Side-chain preferences of a minibinder against acyl-CoA thioesterase YciA

An aspartate projecting from a helix, charged among largely apolar neighbors, marks the binding site on the acyl-CoA thioesterase YciA from Halomonadaceae. The site also takes in glycines at the start of that helix, exposed strands and their flanking loops. All structures and binding outcomes here come from computation, not from experiment.

Target sequence: MNTATPSMPPTTTMRVETPAMTDIDDTPAPQGQLTLKLLASRQDTNLHGDIPGGWLVARMDEAAEVAAGREALGRTANVAIEAMDFLCPVRVGSMVNIFTRVSEIGHSSIKIDVEVWIRAPHERDPQELHKVTEARFVMVALDENGRIRGVRQEA

Starting binder sequence: SNAEEIKRQLEKIFKKSMKVRDKEIPKLKTIDEANSFFAYILKLVEKGKKLLQKQADGEDTKPLKRHNRIMNEVMEVYFKRYDELLKEQ

Modelled complex:
Amino acid sequence: MNTATPSMPPTTTMRVETPAMTDIDDTPAPQGQLTLKLLASRQDTNLHGDIPGGWLVARMDEAAEVAAGREALGRTANVAIEAMDFLCPVRVGSMVNIFTRVSEIGHSSIKIDVEVWIRAPHERDPQELHKVTEARFVMVALDENGRIRGVRQEA
Amino acid sequence: SNAEEIKRQLEKIFKKSMKVRDKEIPKLKTIDEANSFFAYILKLVEKGKKLLQKQADGEDTKPLKRHNRIMNEVMEVYFKRYDELLKEQ
């Protein structure tokens, strides 16, 4: 492309960017929508000063419930967790970022992939996140009485 | 102690959940029974979650992994039975 097609851009010649090489970067990135962001604080610690895994799972459950509720337009509840991996602990002062993505919709069930990424307390780069947990939450759509219903059922 | 009580209550939840998986779900005979029984399954799930959040040894993931495995098994058996009951209608 020569030269003097300013702004006219090569008007008639389209440039196609090739993203493939950036996609082979082995650095992982969060998948899904950021659904919950919170600080792991001293009030969340157990008697040993550690952030319990159960605390983290409870926050993941809350994020999954938000995501599944948007899909079912109503109440949902978590009934099972698949494929859970704890990669490293969450320390006090970590900024916890929980990402969700709908991975499957059955008749009454919705599976939500949940990833937890943190920024460590001493990390200077605000964009530096580390994955610490991932899991798939099995959610079930409920009616107003707490009974199981179809995801698409509007009653 | 509080930690020992939580551990004892977790074991009770695990035993009830395995009984649900092995004995109670297979006995469901109708969709209405299955729908009504789901509330009990959810109660067990929720109580287990609350106990795991309060567990004193937060770095020990064995109870959490056991809870997840048992509830996955419960839900697999429940959905399978539910599908069988739907086909019998």

The 89-residue binder meets the target with its second and third helices and the loop between them. Its Lys49 forms a salt bridge with the helical aspartate, target Asp61, while binder Phe38, Leu42, Leu64 and Met75 cover apolar surface. Each variant is made from and compared with the template, the best design up to that point, which is initially the starting sequence. All mutations are in the binder.

(1) Proline in place of Ala56, in the connecting loop, ranks about the same as the template. The alanine backbone hydrogen-bonds to target Asn46, whereas proline only grazes target His48, and binder Leu64 loses contact with target Val57. These losses appear to cost little, and the template is kept.

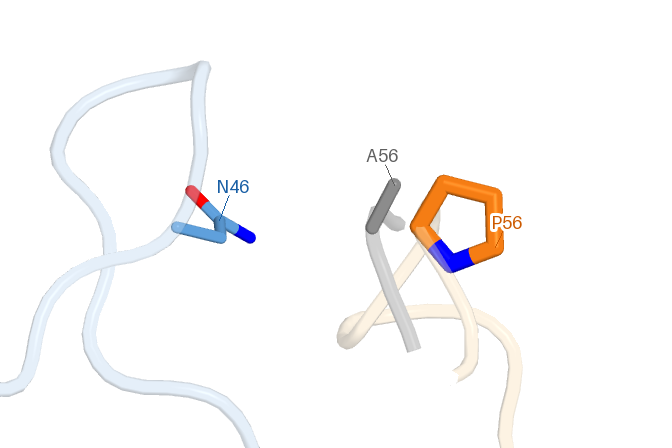
Proline in place of Ala56 near target Asn46, with the old side chain gray, the new one orange and the target residue blue. Here and below, any dashes link polar atoms that lie close in one sampled model; the text follows the consensus of the predictions, so the two can differ.

(2) Isoleucine in place of Tyr82, in helix 3, is predicted to bind far worse. Tyrosine makes only marginal contact with target Ile148, yet the variant cannot be placed reliably on the target. So light a contact does not explain so large a loss.

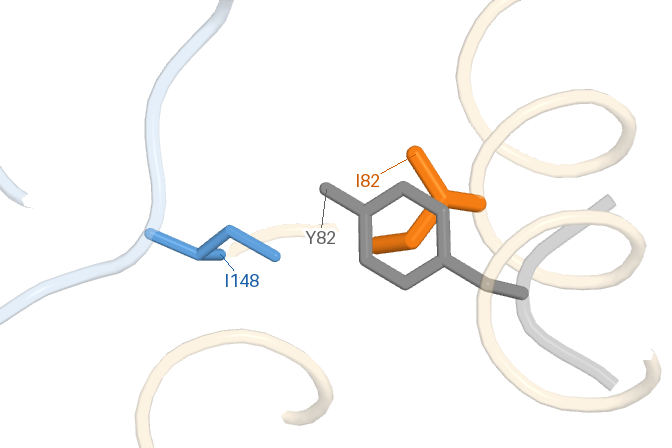
Isoleucine in place of Tyr82, shown with target Ile148.

(3) Glycine in place of Ala56 leaves the ranking essentially unchanged and is not adopted. The loop keeps its hydrogen bond to target Asn46, which uses the backbone and so does not require the alanine methyl group.

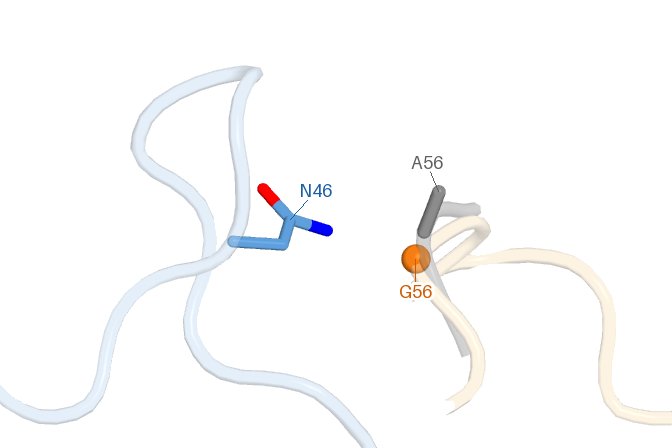
Glycine in place of Ala56, beside target Asn46.

(4) Serine in place of Gln53, in helix 2, is neither favored nor disfavored by the calculation. Glutamine rests against target Gly54, while the shorter serine only brushes that residue and target Pro52. The glutamine stays, although its packing seems to contribute little in this template.

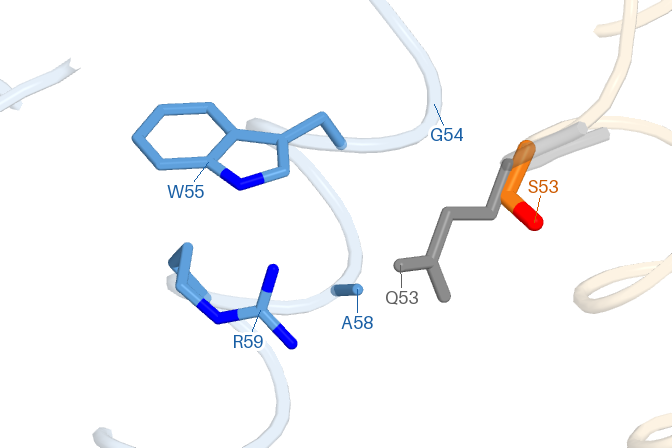
Serine in place of Gln53, with target Gly54, Trp55, Ala58 and Arg59.

(5) Glycine in place of Tyr78, in helix 3, is expected to reduce affinity. A glancing contact with target Ile148 disappears. Elsewhere, binder Phe38 leaves target Val79 and Val140, and Lys49 loses its hydrogen bond to the backbone of target Asn78, although Asn35 gains one to the backbone of target Ile148. Glycine removes bulk and is a poor helix former, so it may loosen the scaffold that positions these residues.

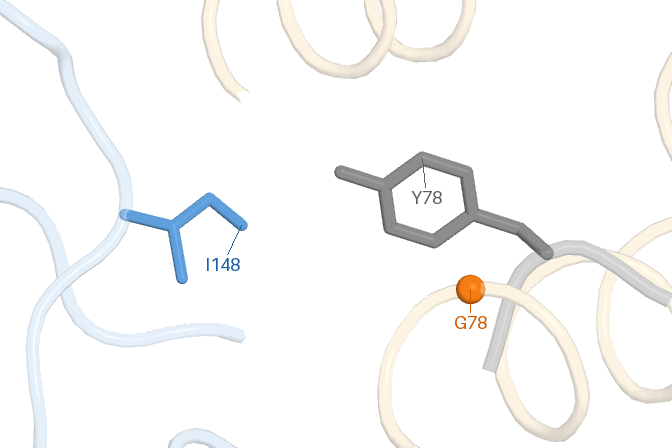
Glycine in place of Tyr78, shown with target Ile148.

(6) With leucine in place of Gln53, predicted binding holds level. Leucine lies against target Gly54 as glutamine does, while packing lapses between binder Lys49 and target Asn78 and between binder Leu64 and target Val57. The amide appears dispensable, but an apolar substitute brings no advantage, and the template stands.

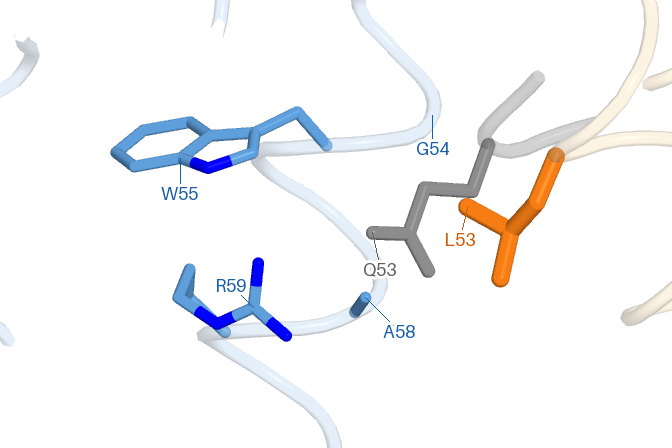
Leucine in place of Gln53, with target Gly54, Trp55, Ala58 and Arg59.

(7) Isoleucine in place of Lys49, together with aspartate in place of Gln53, ranks far worse. In the template, these helix 2 positions supply the salt bridge to target Asp61, hydrogen bonds to target Asn78 and packing against target Gly54. The variant has no dependable binding mode. Removing a positive charge and adding a negative one near Asp61 is plausibly unfavorable, but the two effects are not separated.

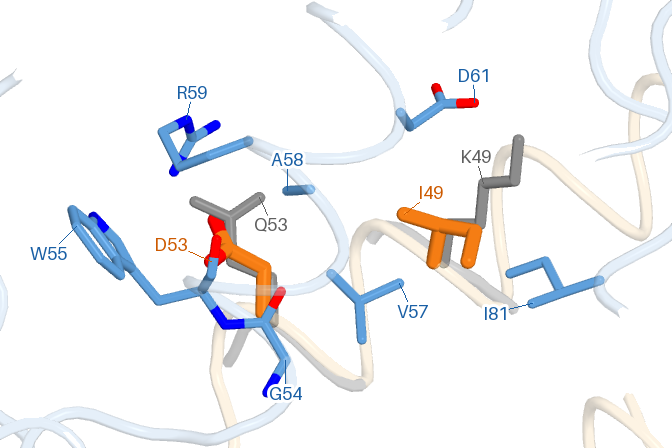
Isoleucine in place of Lys49 and aspartate in place of Gln53, with target residues including Gly54, Val57 and Asp61.

(8) Methionine in place of Lys49, as a single mutation, is predicted to bind worse. Methionine finds apolar contact with target Val57 but gives up the salt bridge to target Asp61 and the hydrogen bonds to target Asn78. Because the two side chains have similar reach, the comparison suggests that the charged tip of lysine is what counts.

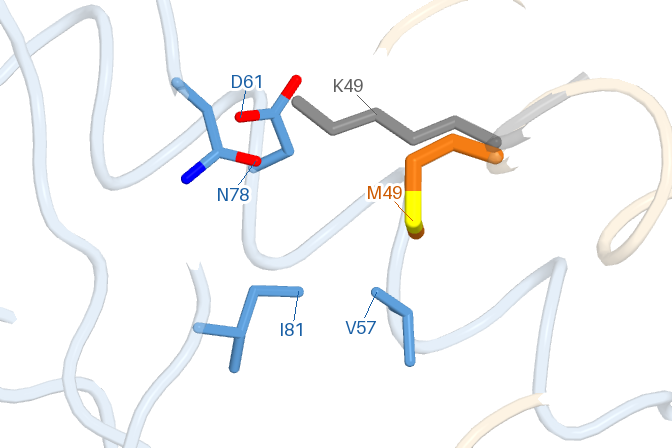
Methionine in place of Lys49, with target Val57, Asp61, Asn78 and Ile81.

(9) Lysine in place of Phe38 in helix 2, with glutamine in place of Asp57 in the loop, is strongly disfavored. Phe38 sits on target Val79, Val140 and Leu142, whereas Asp57 only skims target Asn46 and His48. No trustworthy complex emerges for the variant. Putting a charge on a hydrophobic patch is the likelier cause, though neither mutation is tested alone.

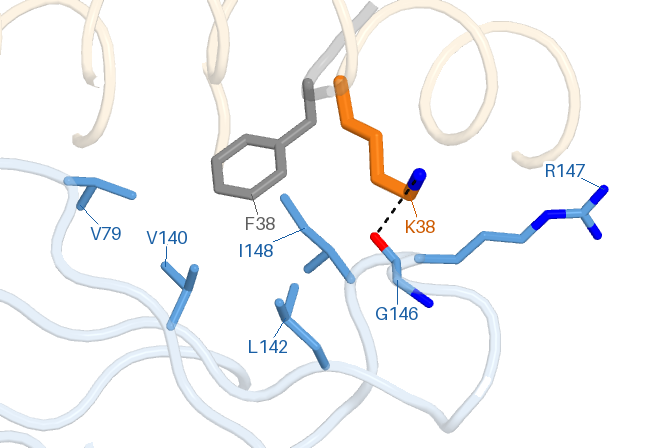
Lysine in place of Phe38, with target residues including Val79, Val140, Leu142 and Ile148.

(10) Asparagine in place of Ala56 and histidine in place of Gly58, both in the loop, make no appreciable difference to the ranking. Position 56 keeps its backbone hydrogen bond to target Asn46. Histidine trades the glycine's backbone bond with target Gly53 for hydrogen bonds to target Asn46 and Asp50, and leans on the latter. The exchange appears even and is not carried forward.

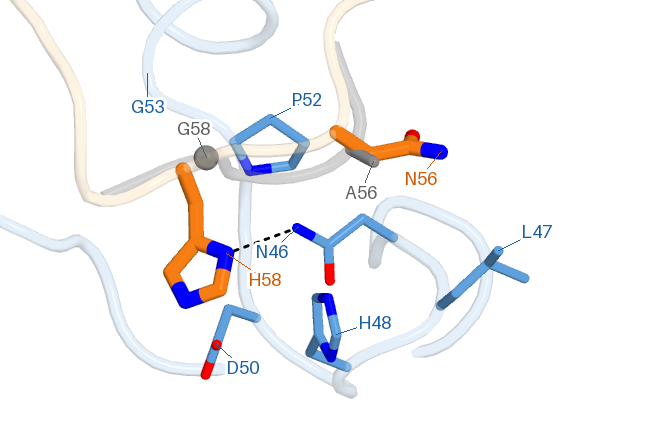
Asparagine in place of Ala56 and histidine in place of Gly58, with target residues including Asn46, Asp50 and Gly53.

(11) Proline in place of Leu52 in helix 2, combined with arginine in place of Met71 in helix 3, ranks worse. Leu52 lightly touches target Gly54, and Met71 does the same at target Val79 and Ala80. The variant's placement is uncertain, so its contacts cannot be assigned. Proline may disturb the helix, and arginine may suit the apolar strand poorly; either could be responsible.

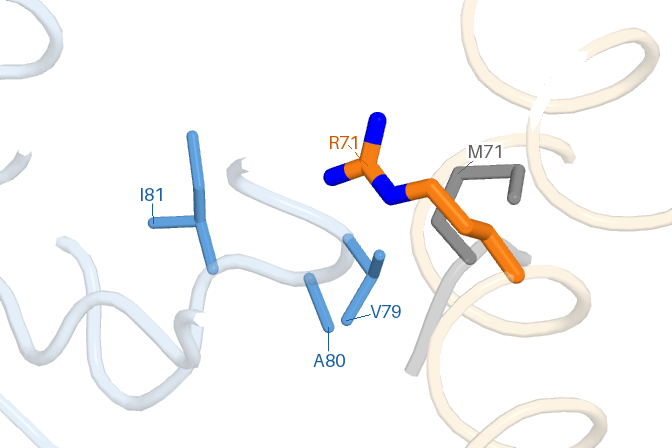
Arginine in place of Met71, with target Val79, Ala80 and Ile81.

(12) Glutamate in place of Ser36, in helix 2, is expected to leave affinity about where it is. Serine lies just within reach of target Arg147, but glutamate forms no persistent contact despite its complementary charge. A nearby opposite charge does not guarantee a salt bridge, and the serine is retained.

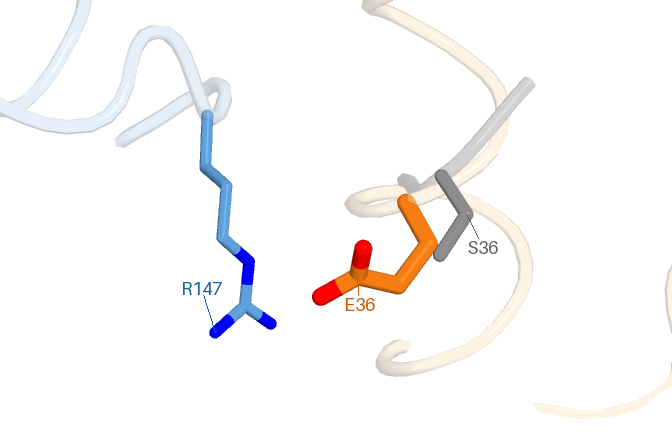
Glutamate in place of Ser36, shown with target Arg147.

(13) Histidine in place of Glu59 in the loop, with phenylalanine in place of Thr61 in helix 3, is predicted to bind better. Glutamate holds a negative charge close to target Asp50, whereas histidine hydrogen-bonds to that aspartate and nestles against it and target Pro89. Threonine contacts target Phe86, while the new phenylalanine lies over target Gly53, where the lack of a side chain leaves room for a ring. Binder Gln53 also reaches target Ala58, and the Gln55 backbone bonds to target Asn46, although Lys49 loses part of its contact with target Asn78. Relief of repulsion and added apolar cover may both contribute, but neither is isolated. This variant becomes the template.

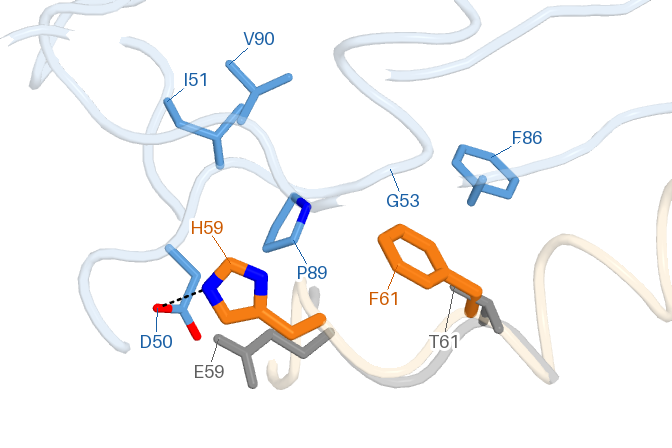
Histidine in place of Glu59 and phenylalanine in place of Thr61, with target residues including Asp50, Gly53, Phe86 and Pro89.

(14) Isoleucine in place of Asn68, in helix 3, is expected to enhance affinity greatly. Both side chains sit against target Ile81, but isoleucine offers hydrocarbon where asparagine offers an amide that is costly to shield from water. Binder Met71 now settles onto target Ala80 and Ile81, and Leu64 onto target Gly54, while Phe38 loses target Leu142 and Tyr78 loses target Ile148. A better hydrophobic match at the center probably outweighs those losses. The mutation joins His59 and Phe61 in the template.

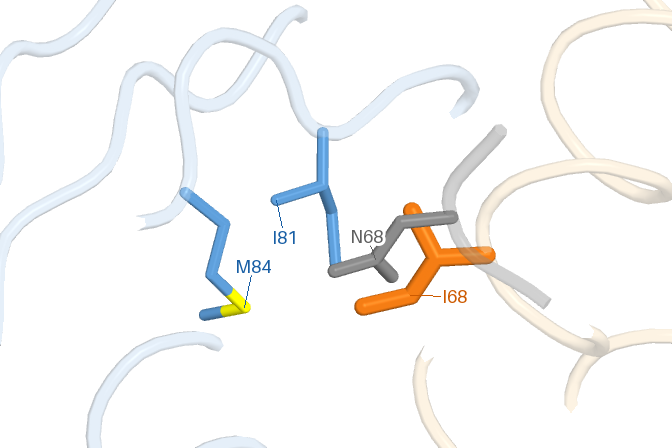
Isoleucine in place of Asn68, with target Ile81 and Met84.

(15) Serine in place of Leu52, in helix 2, ranks far worse than the updated template. Leucine only fringes target Pro52, Gly54 and Trp55, and serine holds no lasting contact. Binder Phe38 comes off target Val79, and Lys49 loses its hydrogen bond to target Asn78. A new bond from Asp57 to target Asn46 and the separation of Glu46 from target Asp61 do not compensate. The scattered changes suggest that leucine supports the arrangement of the binder's helices.

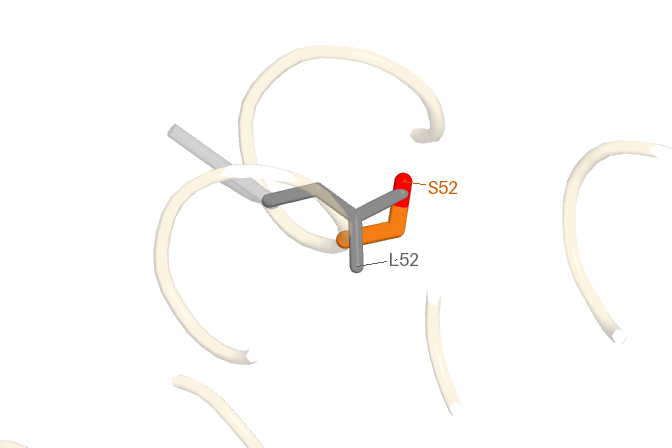
Serine in place of Leu52, with the old binder laid onto the new pose and no target residue near enough to draw.

(16) Methionine in place of Ile68 and leucine in place of Phe79, both in helix 3, are heavily disfavored by the calculation. Methionine keeps contact with target Ile81 and extends to target Met84. Leucine gives up the ring's packing on target Val79 and Ile148 and merely grazes target Ser109 and Val140. The binder shifts: among other changes, Asp32 gains a salt bridge to target Arg147, while Leu42 leaves target Ala77 and Gln53 leaves target Trp55. Loss of the ring may unseat the helix, but methionine could share the blame.

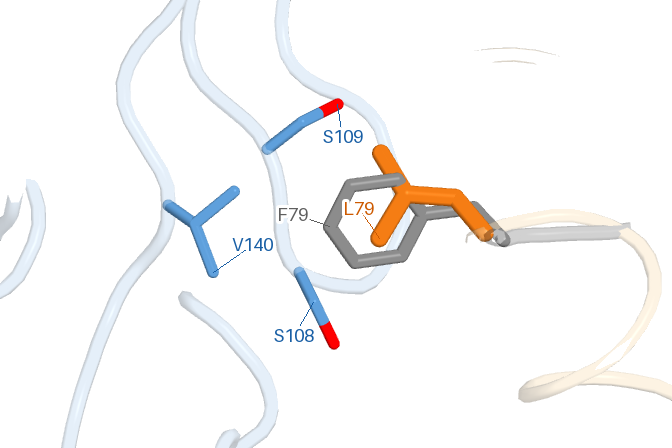
Leucine in place of Phe79, with the old binder laid onto the new pose and target Ser108, Ser109 and Val140 drawn.

(17) Phenylalanine in place of Asn35, in helix 2, ranks on a par with the template and is not kept. Either side chain rests on target Arg147, so the ring finds no new partner. Binder Lys49 gains contact with target Ala58 but loses its bond to target Asn78, Gln53 leaves target Gly54, and Glu46 moves away from target Asp61, with no evident net effect.

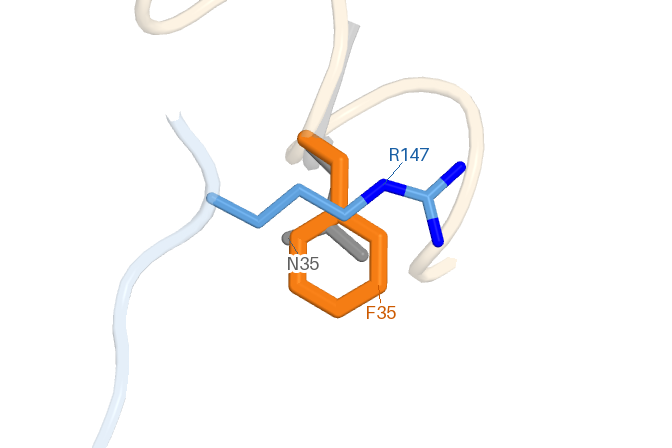
Phenylalanine in place of Asn35, beside target Arg147.

(18) Arginine in place of Glu46 and tyrosine in place of Gln53, both in helix 2, give a variant predicted to bind far worse. Reversing the charge at position 46 removes one like-charge pairing, with target Asp61, but creates another with target Arg75. Tyrosine keeps target Gly54 and Ala58 while exchanging target Trp55 for Val57. Binder Leu64 loses target Gly54 and Asn72 loses target Ala80, although Tyr78 regains target Ile148. The new repulsion, crowding by tyrosine, or both may account for the decline.

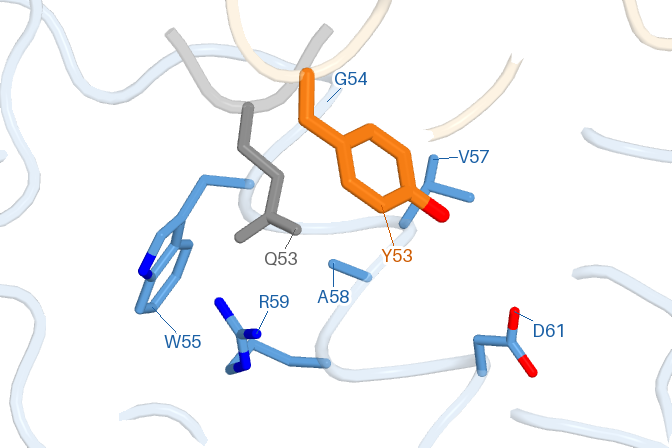
Tyrosine in place of Gln53, with target residues including Gly54, Trp55, Val57 and Ala58.

The best design overall is variant 14, which carries His59, Phe61 and Ile68. It ranks far better than the starting binder, and its interface is predicted with confidence.

Final binder sequence: SNAEEIKRQLEKIFKKSMKVRDKEIPKLKTIDEANSFFAYILKLVEKGKKLLQKQADGHDFKPLKRHIRIMNEVMEVYFKRYDELLKEQ

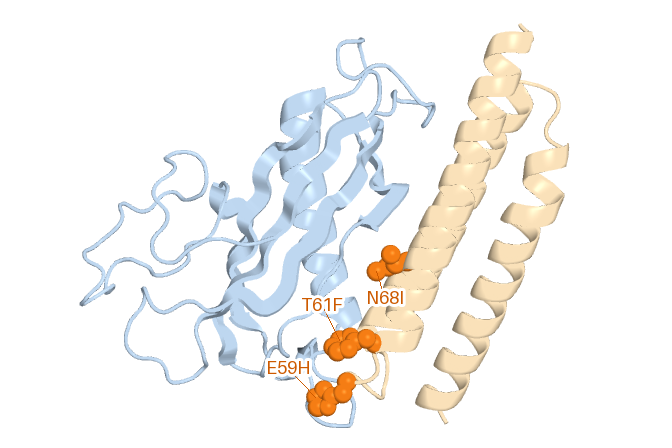
The whole final complex, with the target pale blue, the binder pale orange and the side chains that differ from the start as orange spheres.

Against this target, the predictions favor a continuous hydrophobic face over target Val79, Ala80, Ile81 and Ile148. Isoleucine at binder position 68 has the clearest support, with Met71 and Met75 packed alongside it. Binder Phe38 and Phe79 extend this face, and Phe61 and Leu64 cover target Gly53 and Phe86, although the evidence for all three binder phenylalanines comes from paired mutations. On the polar side, the calculation favors lysine at position 49 opposite target Asp61 and, in combination with Phe61, a hydrogen-bonding histidine over glutamate at position 59 beside target Asp50.

The predictions also favor keeping binder Leu52, Tyr78 and Tyr82, bulky residues that matter more than their light contacts suggest. Positions 35, 36, 56 and 58 tolerate the substitutions tried, as position 53 does serine or leucine in the starting design. The changes to avoid are removing the charge at position 49 and shrinking those bulky supporting residues. Less certainly, the calculation also disfavors charges facing the apolar strands, proline within helix 2, and a charge reversal that merely exchanges one repulsive neighbor for another.